# Changing side chains on a minibinder for TsaE

Our target is the tRNA threonylcarbamoyladenosine biosynthesis protein TsaE from a Myxococcales bacterium.

Target sequence: MDAPPLEATFDVADEAGTIALARRTAAALRPGDLLLLEGDLGAGKTFFVRALARALGVPEDEPVQSPTFALVHHYPDATPPLVHADVYRLPDPGELVYTDLPEALQEGEAIVVVEWGTAFEDAWPTPALVARIALEGDTARRWELRGRPSLVRAMTAVATGEAL

Starting binder sequence: MSEREEIIEAIDELLEVARKYAEDSYQLRRLVKALEKLKRMVEEVEEFDKKEYLKRLTILALGYATEKISEDVERILKKRAQ

The two are predicted to dock like this:
């Protein structure tokens, strides 16, 4: 069932909306899914990943932070397990072999979320989602999605107010 | 001591620190595996470049470090920075 990727663009008004988006995303993810996130600093990538981690079962008291130097962080208590990576500081895609990201992707058990990963687009297996987040005012964010249709539709439903 | 041996020594010091806590830390078990992989690459590469491998080691060690080992990681890496 390899339907072509679906594209969608929508706005999220505030942080509560981003939390709701993360919950919809968590419900539609599958073990082994790869998510690539883009957006300027302050656009909300790490906030979204934190909300996603909570929706996957990471305890509220476990920090989920932007890894200034924390390249890869594993959350094995998430369901499915979560791997959060930020490749902003990697000079080129050839450097991925010096991390454990290739092993995590091959294992196929975790959700793998990579901030800044579109710079290395040829280095990744086909992602379930590529998302770009842009500032659209003080609290609003514009989301541009491309990915697996079931996932994109679940995420887009946040804009229509449909129940999970 | 050759430049390759300096980087191998730094990797071994980082492994010692990470392994101390790896039994109780999944994150540090992943760091140990990544450091072991890097060590093999350093041992096998024909044209060794200390500057490039120190950068790779720094990114890896700082990128996976936890609070328990962060001071040791910084100390070990500073010893090899010029």
């Amino acid at each position: 069932m390899d339907a072509p990727p679906l594209e969608a663009t929508f706005d999220v008004a505030d942080e509560a909306g981003t939390i709701a988006l993360a919950r919809r995303t968590a419900a539609a993810l599958r073990p082994g899914d790869l998510l690539l996130l883009e957006g300027d600093l302050g656009a909300g990538k790490t906030f979204f990943v934190r909300a996603l981690a909570r929706a996957l079962g990471v305890p509220e008291d476990e920090p989920v932070q932007s890894p200034t130097f924390a390249l890869v962080h594993h959350y094995p208590d998430a369901t499915p397990p979560l791997v959060h990576a930020d490749v902003y500081r990697l000079p080129d895609p050839g450097e991925l072999v010096y991390t454990d990201l290739p092993e995590a992707l091959q294992e196929g058990e975790a959700i793998v979320v990579v901030e800044w990963g579109t710079a290395f687009e040829d280095a990744w297996p086909t992602p379930a989602l590529v998302a770009r987040i842009a500032l659209e005012g003080d609290t609003a964010r514009r989301w541009e999605l491309r990915g697996r249709p079931s996932l994109v539709r679940a995420m887009t439903a946040v804009a229509t107010g449909e129940a999970l | 001591m050759s430049e390759r041996e300096e980087i191998i020594e730094a990797i071994d010091e980082l492994l010692e620190v990470a392994r101390k806590y790896a039994e109780d830390s999944y994150q540090l078990r992943r760091l140990v595996k990544a450091l072991e992989k890097l060590k093999r690459m350093v041992e096998e590469v024909e044209e060794f470049d200390k500057k490039e491998y120190l950068k790779r080691l720094t990114i890896l060690a700082l990128g996976y470090a936890t609070e328990k080992i962060s001071e040791d990681v910084e100390r070990i890496l500073k010893k090899r920075a010029q």

Every structure and binding effect we discuss, however believable, is computed rather than measured.

## Trial 1: Tyr64→Trp

We begin on the binder's third helix, where Tyr64 becomes a larger aromatic, tryptophan. The starting design is our reference, and since the model cannot place it reliably on the target, we cannot say what the tyrosine touches.

For Tyr64→Trp, the model expects binding to fall. The variant has no dependable placement either, so contacts offer no explanation, and we keep the tyrosine.

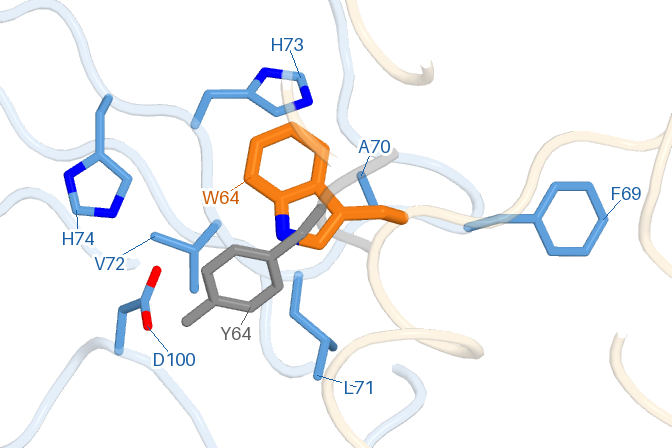
Tyr64→Trp near target residues Phe69 to His74 and Asp100, with the old side chain gray, the new one orange and the target's residues blue. Here and below, any dashes link polar atoms that lie close in one sampled model; the text follows the consensus of the predictions, so the two can differ.

## Trial 2: Tyr26→Val, Arg56→Thr and Gly63→Met

Now we shorten Tyr26 on the binder's second helix and Arg56 on its third, and give Gly63 a long side chain. None has a known partner on the target.

Against the reference, this variant loses on predicted affinity. Its position remains uncertain, and we cannot tell which change is responsible. All three are dropped.

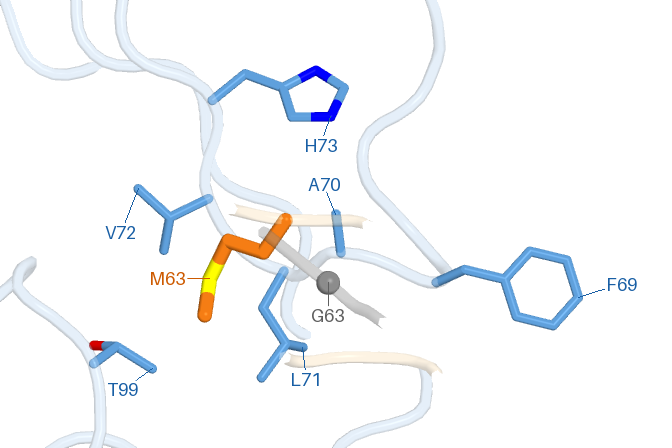
Gly63→Met with target residues Phe69 to His73 and Thr99.

## Trial 3: Met41→Glu

On the binder's second helix, we exchange the hydrophobic Met41, whose contacts are unknown, for a negatively charged glutamate.

With Met41→Glu, the computed affinity for the target falls. Burying a charge is generally costly, but without a trustworthy complex we cannot say that this happens here. Methionine stays.

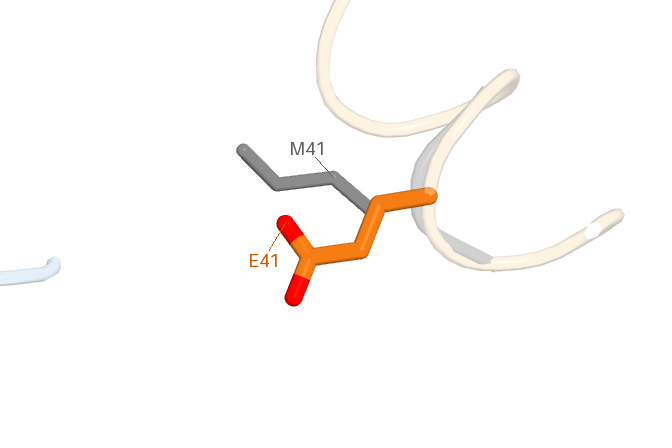
Met41→Glu, with the old binder laid onto the new pose and no target residue close enough to draw.

## Trial 4: Leu60→Tyr

Back on the third helix, the binder's Leu60, also without an established partner, becomes a bulkier and more polar tyrosine.

Once Leu60→Tyr is in place, the binder is predicted to hold the target more loosely. No reliable contacts emerge to tell us why, and we retain leucine.

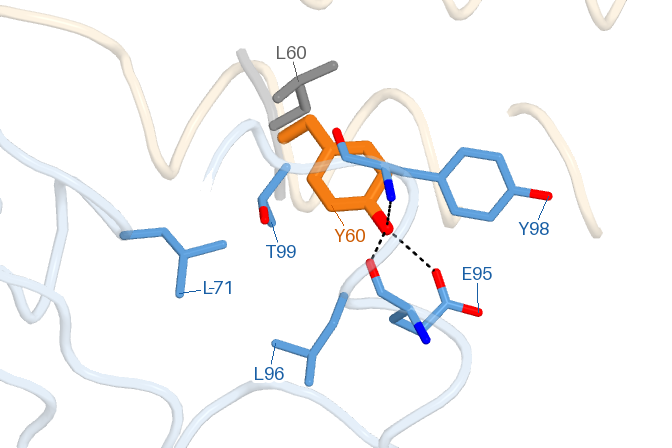
Leu60→Tyr with target residues Leu71, Glu95, Leu96, Tyr98 and Thr99.

## Trial 5: Arg56→Ile, Gly63→Arg and Tyr64→His

These changes all lie on the binder's third helix, where we still have no contacts to consult. Position 56 loses a positive charge, position 63 gains one, and position 64 gets a smaller ring.

For this combination, the model expects binding to weaken. The docking is still unresolved and the effects cannot be separated, so the reference stands.

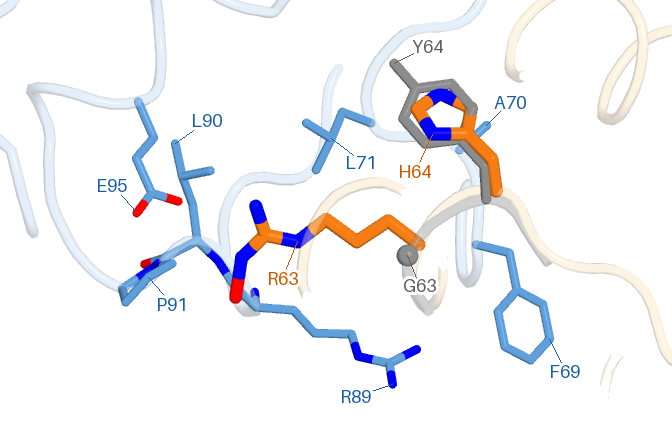
Gly63→Arg and Tyr64→His with target residues including Phe69, Leu71, Arg89 and Glu95, the old binder laid onto the new pose.

## Trial 6: Arg56→Leu

Here we change the binder's Arg56 alone, replacing a long, charged side chain of unknown role with a hydrophobic one that suits helices.

Compared with the reference, the Arg56→Leu variant has lower predicted affinity. This tells us that arginine is preferred to leucine here, although the uncertain placement hides the reason. We keep arginine.

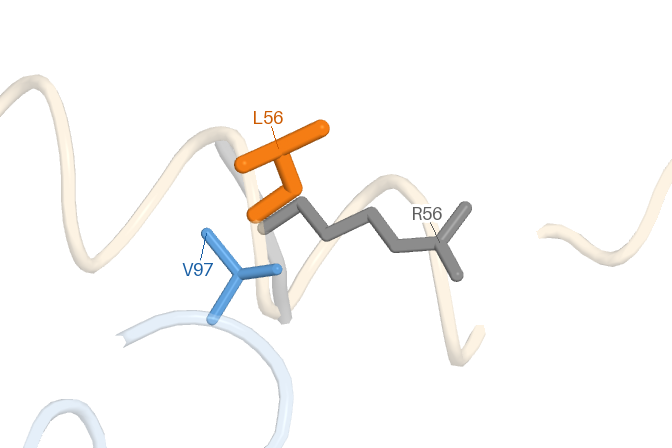
Arg56→Leu near target Val97, with the old binder laid onto the new pose.

## Trial 7: Tyr53→Trp

Next we enlarge Tyr53, early in the binder's third helix, to tryptophan. The tyrosine has no contacts we can trust.

With Tyr53→Trp, the modelled affinity rises sharply. We now have a credible complex, in which Trp53 rests against the target's Tyr98, a helical residue. The broader ring plausibly offers more nonpolar surface to that exposed aromatic and helps the binder settle into one orientation. This variant becomes the reference.

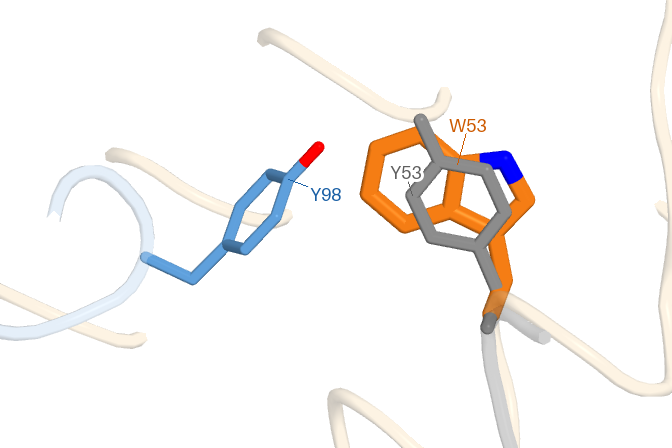
Tyr53→Trp beside target Tyr98.

## Trial 8: Gln27→Asn, Ala34→Leu and Leu62→Lys

On the binder's second helix, Gln27 hydrogen-bonds to the backbone of target Val72 and His74 and leans on His73, all in a strand. Ala34, on the same helix, only grazes target Tyr98 and Asp100. Leu62, on the third helix, brushes target Phe69.

Once these changes are made, the binder is expected to bind more tightly, and we carry all three forward.

Asn27 keeps the bond to the His74 backbone, hydrogen-bonds to His73 and lies against both histidines. Leu34 reaches target Thr99 and Asp100, while Lys62 only skims Phe69 and Ala70. Elsewhere, the binder's Arg30 switches a salt bridge from target Glu107 to Glu103, its Ile59 meets target Leu90, and its Lys37 loses backbone hydrogen bonds to target Val97 and Thr99.

A shorter amide may fit the strand more snugly, and leucine may fill space that alanine leaves empty, but neither change is tested alone.

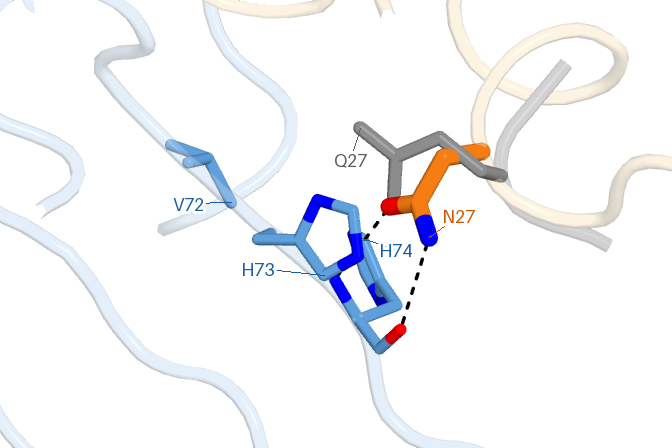
Gln27→Asn with target residues Val72, His73 and His74.

## Trial 9: Tyr26→Ile

The binder's Tyr26, on the second helix, lies against target His74 and the loop residue Pro76. We replace it with isoleucine, which is hydrophobic but has no ring.

For Tyr26→Ile, the model expects binding to drop steeply. It can no longer place the binder with confidence. Flat aromatic rings pair well with histidine and proline, and a short, branched side chain probably cannot cover the same patch. Tyrosine stays.

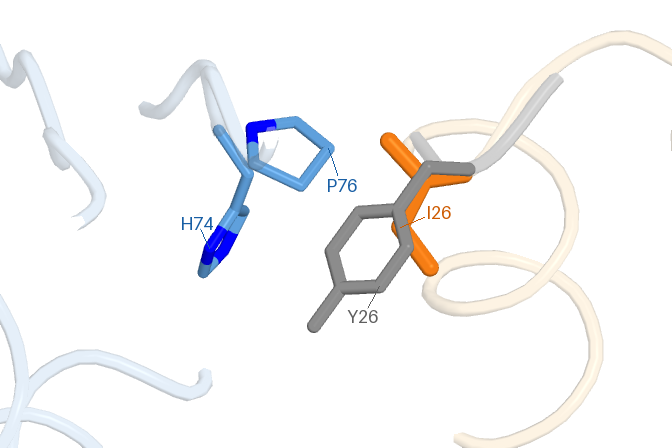
Tyr26→Ile with target residues His74 and Pro76.

## Trial 10: Tyr64→Leu, Lys68→Glu and Arg80→Tyr

In the current reference, the binder's Tyr64 nestles against target Val72, Thr99 and Asp100, and hydrogen-bonds to both the side chain and backbone of Asp100. Its Lys68, in a loop, and Arg80, on the fourth helix, make no lasting target contact.

Against the reference, this variant loses heavily on predicted affinity. Leu64 makes only glancing contact with target His74 and Asp100, and the other two new residues find no steady partner. The binder's Asn27 loses its hydrogen bond to His73 and its packing against both histidines.

There are gains: binder Lys37 bonds to the Val97 backbone and pairs with Glu103, and Trp53 picks up Tyr98 again. These evidently fall short. Losing the tyrosine is the likeliest cause, though this trial cannot isolate it, and we discard all three changes.

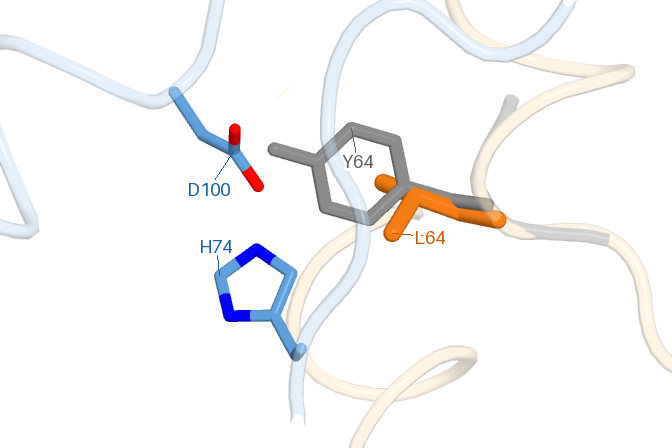
Tyr64→Leu with target His74 and Asp100, the old binder laid onto the new pose.

## Trial 11: Met1→Pro, Thr58→Ser and Ser70→Leu

We turn to the binder's first residue, Met1, along with Thr58 on its third helix and Ser70 on its fourth. None touches the target consistently.

With these changes, the computed affinity rises, and the variant becomes our reference. The new residues make no steady target contact either. However, the binder's Lys37 regains its hydrogen bond to the Val97 backbone and its Leu60 settles against target Tyr98 and Thr99, while its Ile59 leaves Leu90.

A small shift in how the helices sit could account for this, but the contacts do not reveal which change matters or how.

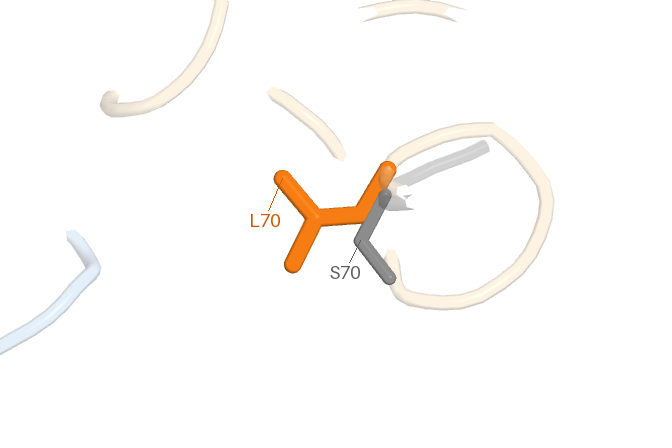
Ser70→Leu, with no target residue close enough to draw.

## Trial 12: Tyr64→Leu

Now we make Tyr64→Leu by itself. The binder's tyrosine currently presses against target Val72 and Asp100 and hydrogen-bonds to the aspartate's side chain and backbone.

Once leucine takes its place, the binder is predicted to bind far more loosely. Leu64 still touches Val72 and Asp100, but without a hydroxyl it cannot supply those hydrogen bonds. The binder's Leu60 loses Tyr98 and Thr99, and its Leu34 trades Thr99 for Glu103. New salt bridges from binder Arg30 and Lys33 to target Glu107 do not compensate.

We can infer that hydrophobic contact alone is insufficient here, and that tyrosine probably helps through both its shape and its polar tip. We keep it.

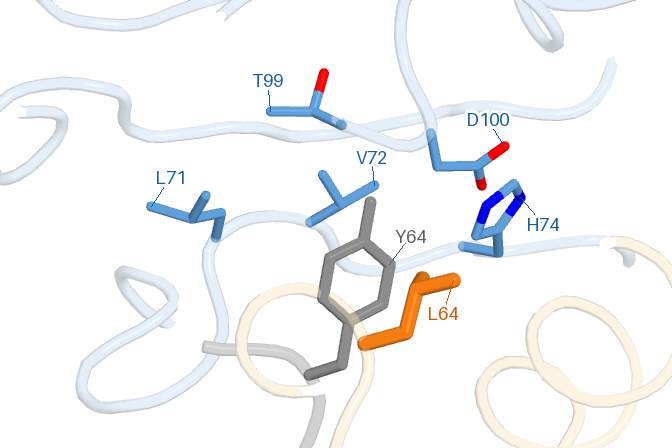
Tyr64→Leu with target residues Leu71, Val72, His74, Thr99 and Asp100.

## Trial 13: Leu34→Ala, Gly63→Lys and Tyr64→Gly

The binder's Leu34 sits against target Thr99 and Asp100, and its Tyr64 engages Val72 and Asp100. Its Gly63 lies close enough to target Leu71 and Val72 for backbone-to-backbone hydrogen bonding. We trim the first two and give the glycine a long, charged side chain.

For this set, the model expects a large fall in binding, and it finds no reliable arrangement of the complex. Lysine may obstruct the close backbone approach, while alanine and glycine remove packing surface. Any of these could contribute, and none is kept.

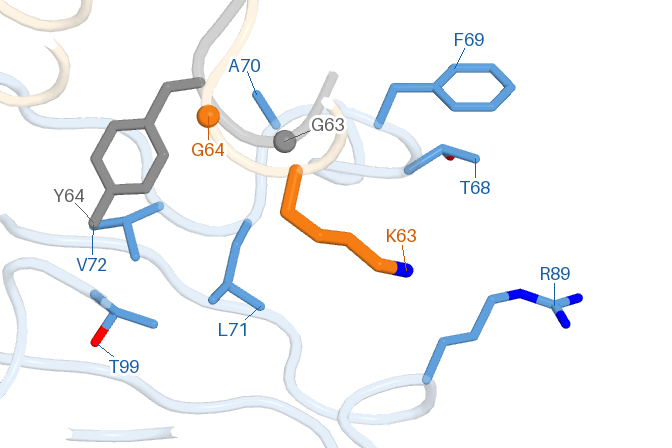
Gly63→Lys and Tyr64→Gly with target residues Thr68 to Val72, Arg89 and Thr99.

## Trial 14: Asn27→Tyr, Leu34→Met and Lys37→Val

All three positions lie on the binder's second helix. Asn27 hydrogen-bonds to target His73 and the His74 backbone, Leu34 covers Thr99 and Asp100, and Lys37 reaches the Val97 backbone.

Set against the reference, this variant is far behind on predicted affinity, and its placement becomes uncertain. Tyrosine may be too bulky beside the histidines, methionine is more flexible than leucine, and valine cannot reproduce lysine's hydrogen bond. We cannot divide the loss among them, and the reference stays.

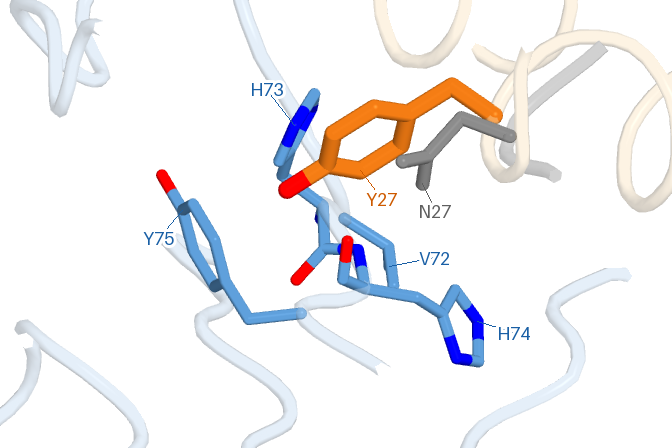
Asn27→Tyr with target residues Val72 to Tyr75, the variant laid onto the earlier design's pose.

## Trial 15: Met41→Val, Arg56→Leu and Tyr64→Phe

The binder's Met41 and Arg56 both lie against target Tyr98, and Arg56 also forms a salt bridge with Glu95. Its Tyr64 hydrogen-bonds to Asp100, and phenylalanine keeps that ring while removing the hydroxyl.

With these changes, the modelled affinity falls sharply, and no convincing complex remains. Losing reach, charge and hydrogen bonding together is a plausible cause, so we cannot treat this as a test of the hydroxyl alone. We keep the reference.

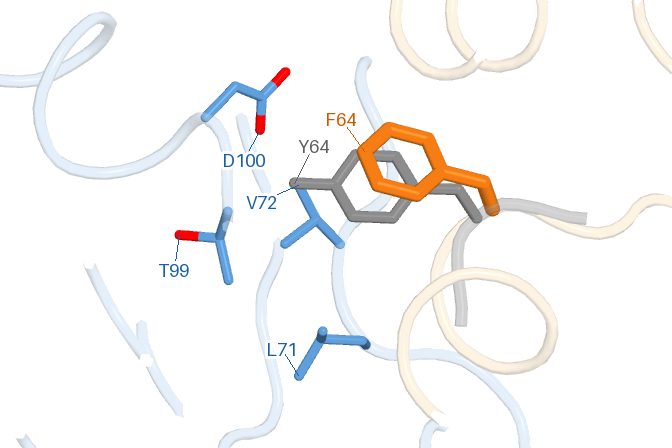
Tyr64→Phe with target residues Leu71, Val72, Thr99 and Asp100, the variant laid onto the earlier design's pose.

## What the predictions favor for TsaE

The best design comes from trial 11. It carries Met1→Pro, Gln27→Asn, Ala34→Leu, Tyr53→Trp, Thr58→Ser, Leu62→Lys and Ser70→Leu, and has a confidently modelled interface and far better predicted binding than the start.

Final binder sequence: PSEREEIIEAIDELLEVARKYAEDSYNLRRLVKLLEKLKRMVEEVEEFDKKEWLKRLSILAKGYATEKILEDVERILKKRAQ

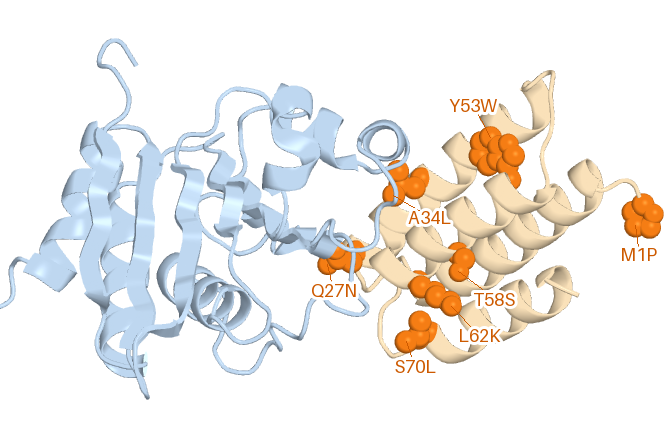
The final complex, with the target pale blue, the binder pale orange and the side chains that differ from the start as orange spheres.

The predictions favor a binder whose second and third helices span two neighboring patches. At the target's Val72–His74 strand and its flanking loops, they favor an aromatic at binder position 26, a compact amide at 27 and glycine at 63 for close backbone contact. Tyrosine at 64 links this patch to target Asp100.

Around target Tyr98 and Thr99, they favor hydrophobic side chains: the binder's Leu34, Leu38, Met41 and Leu60. Tryptophan at 53 gives the large predicted gain, although its Tyr98 contact is not a steady part of the final interface. Long, positive side chains complete the surface, with binder Arg56 pairing with target Glu95, Arg30 with Asp100 and Glu103, and Lys37 reaching the Val97 backbone.

The clearest things to avoid, each tested alone, are swapping the ring at 26 or 64 for an aliphatic side chain and, on the unsettled starting design, putting leucine at 56, glutamate at 41, tyrosine at 60 or tryptophan at 64. Bulk at 27 or 63 also looks unfavorable, though we only see it alongside other changes.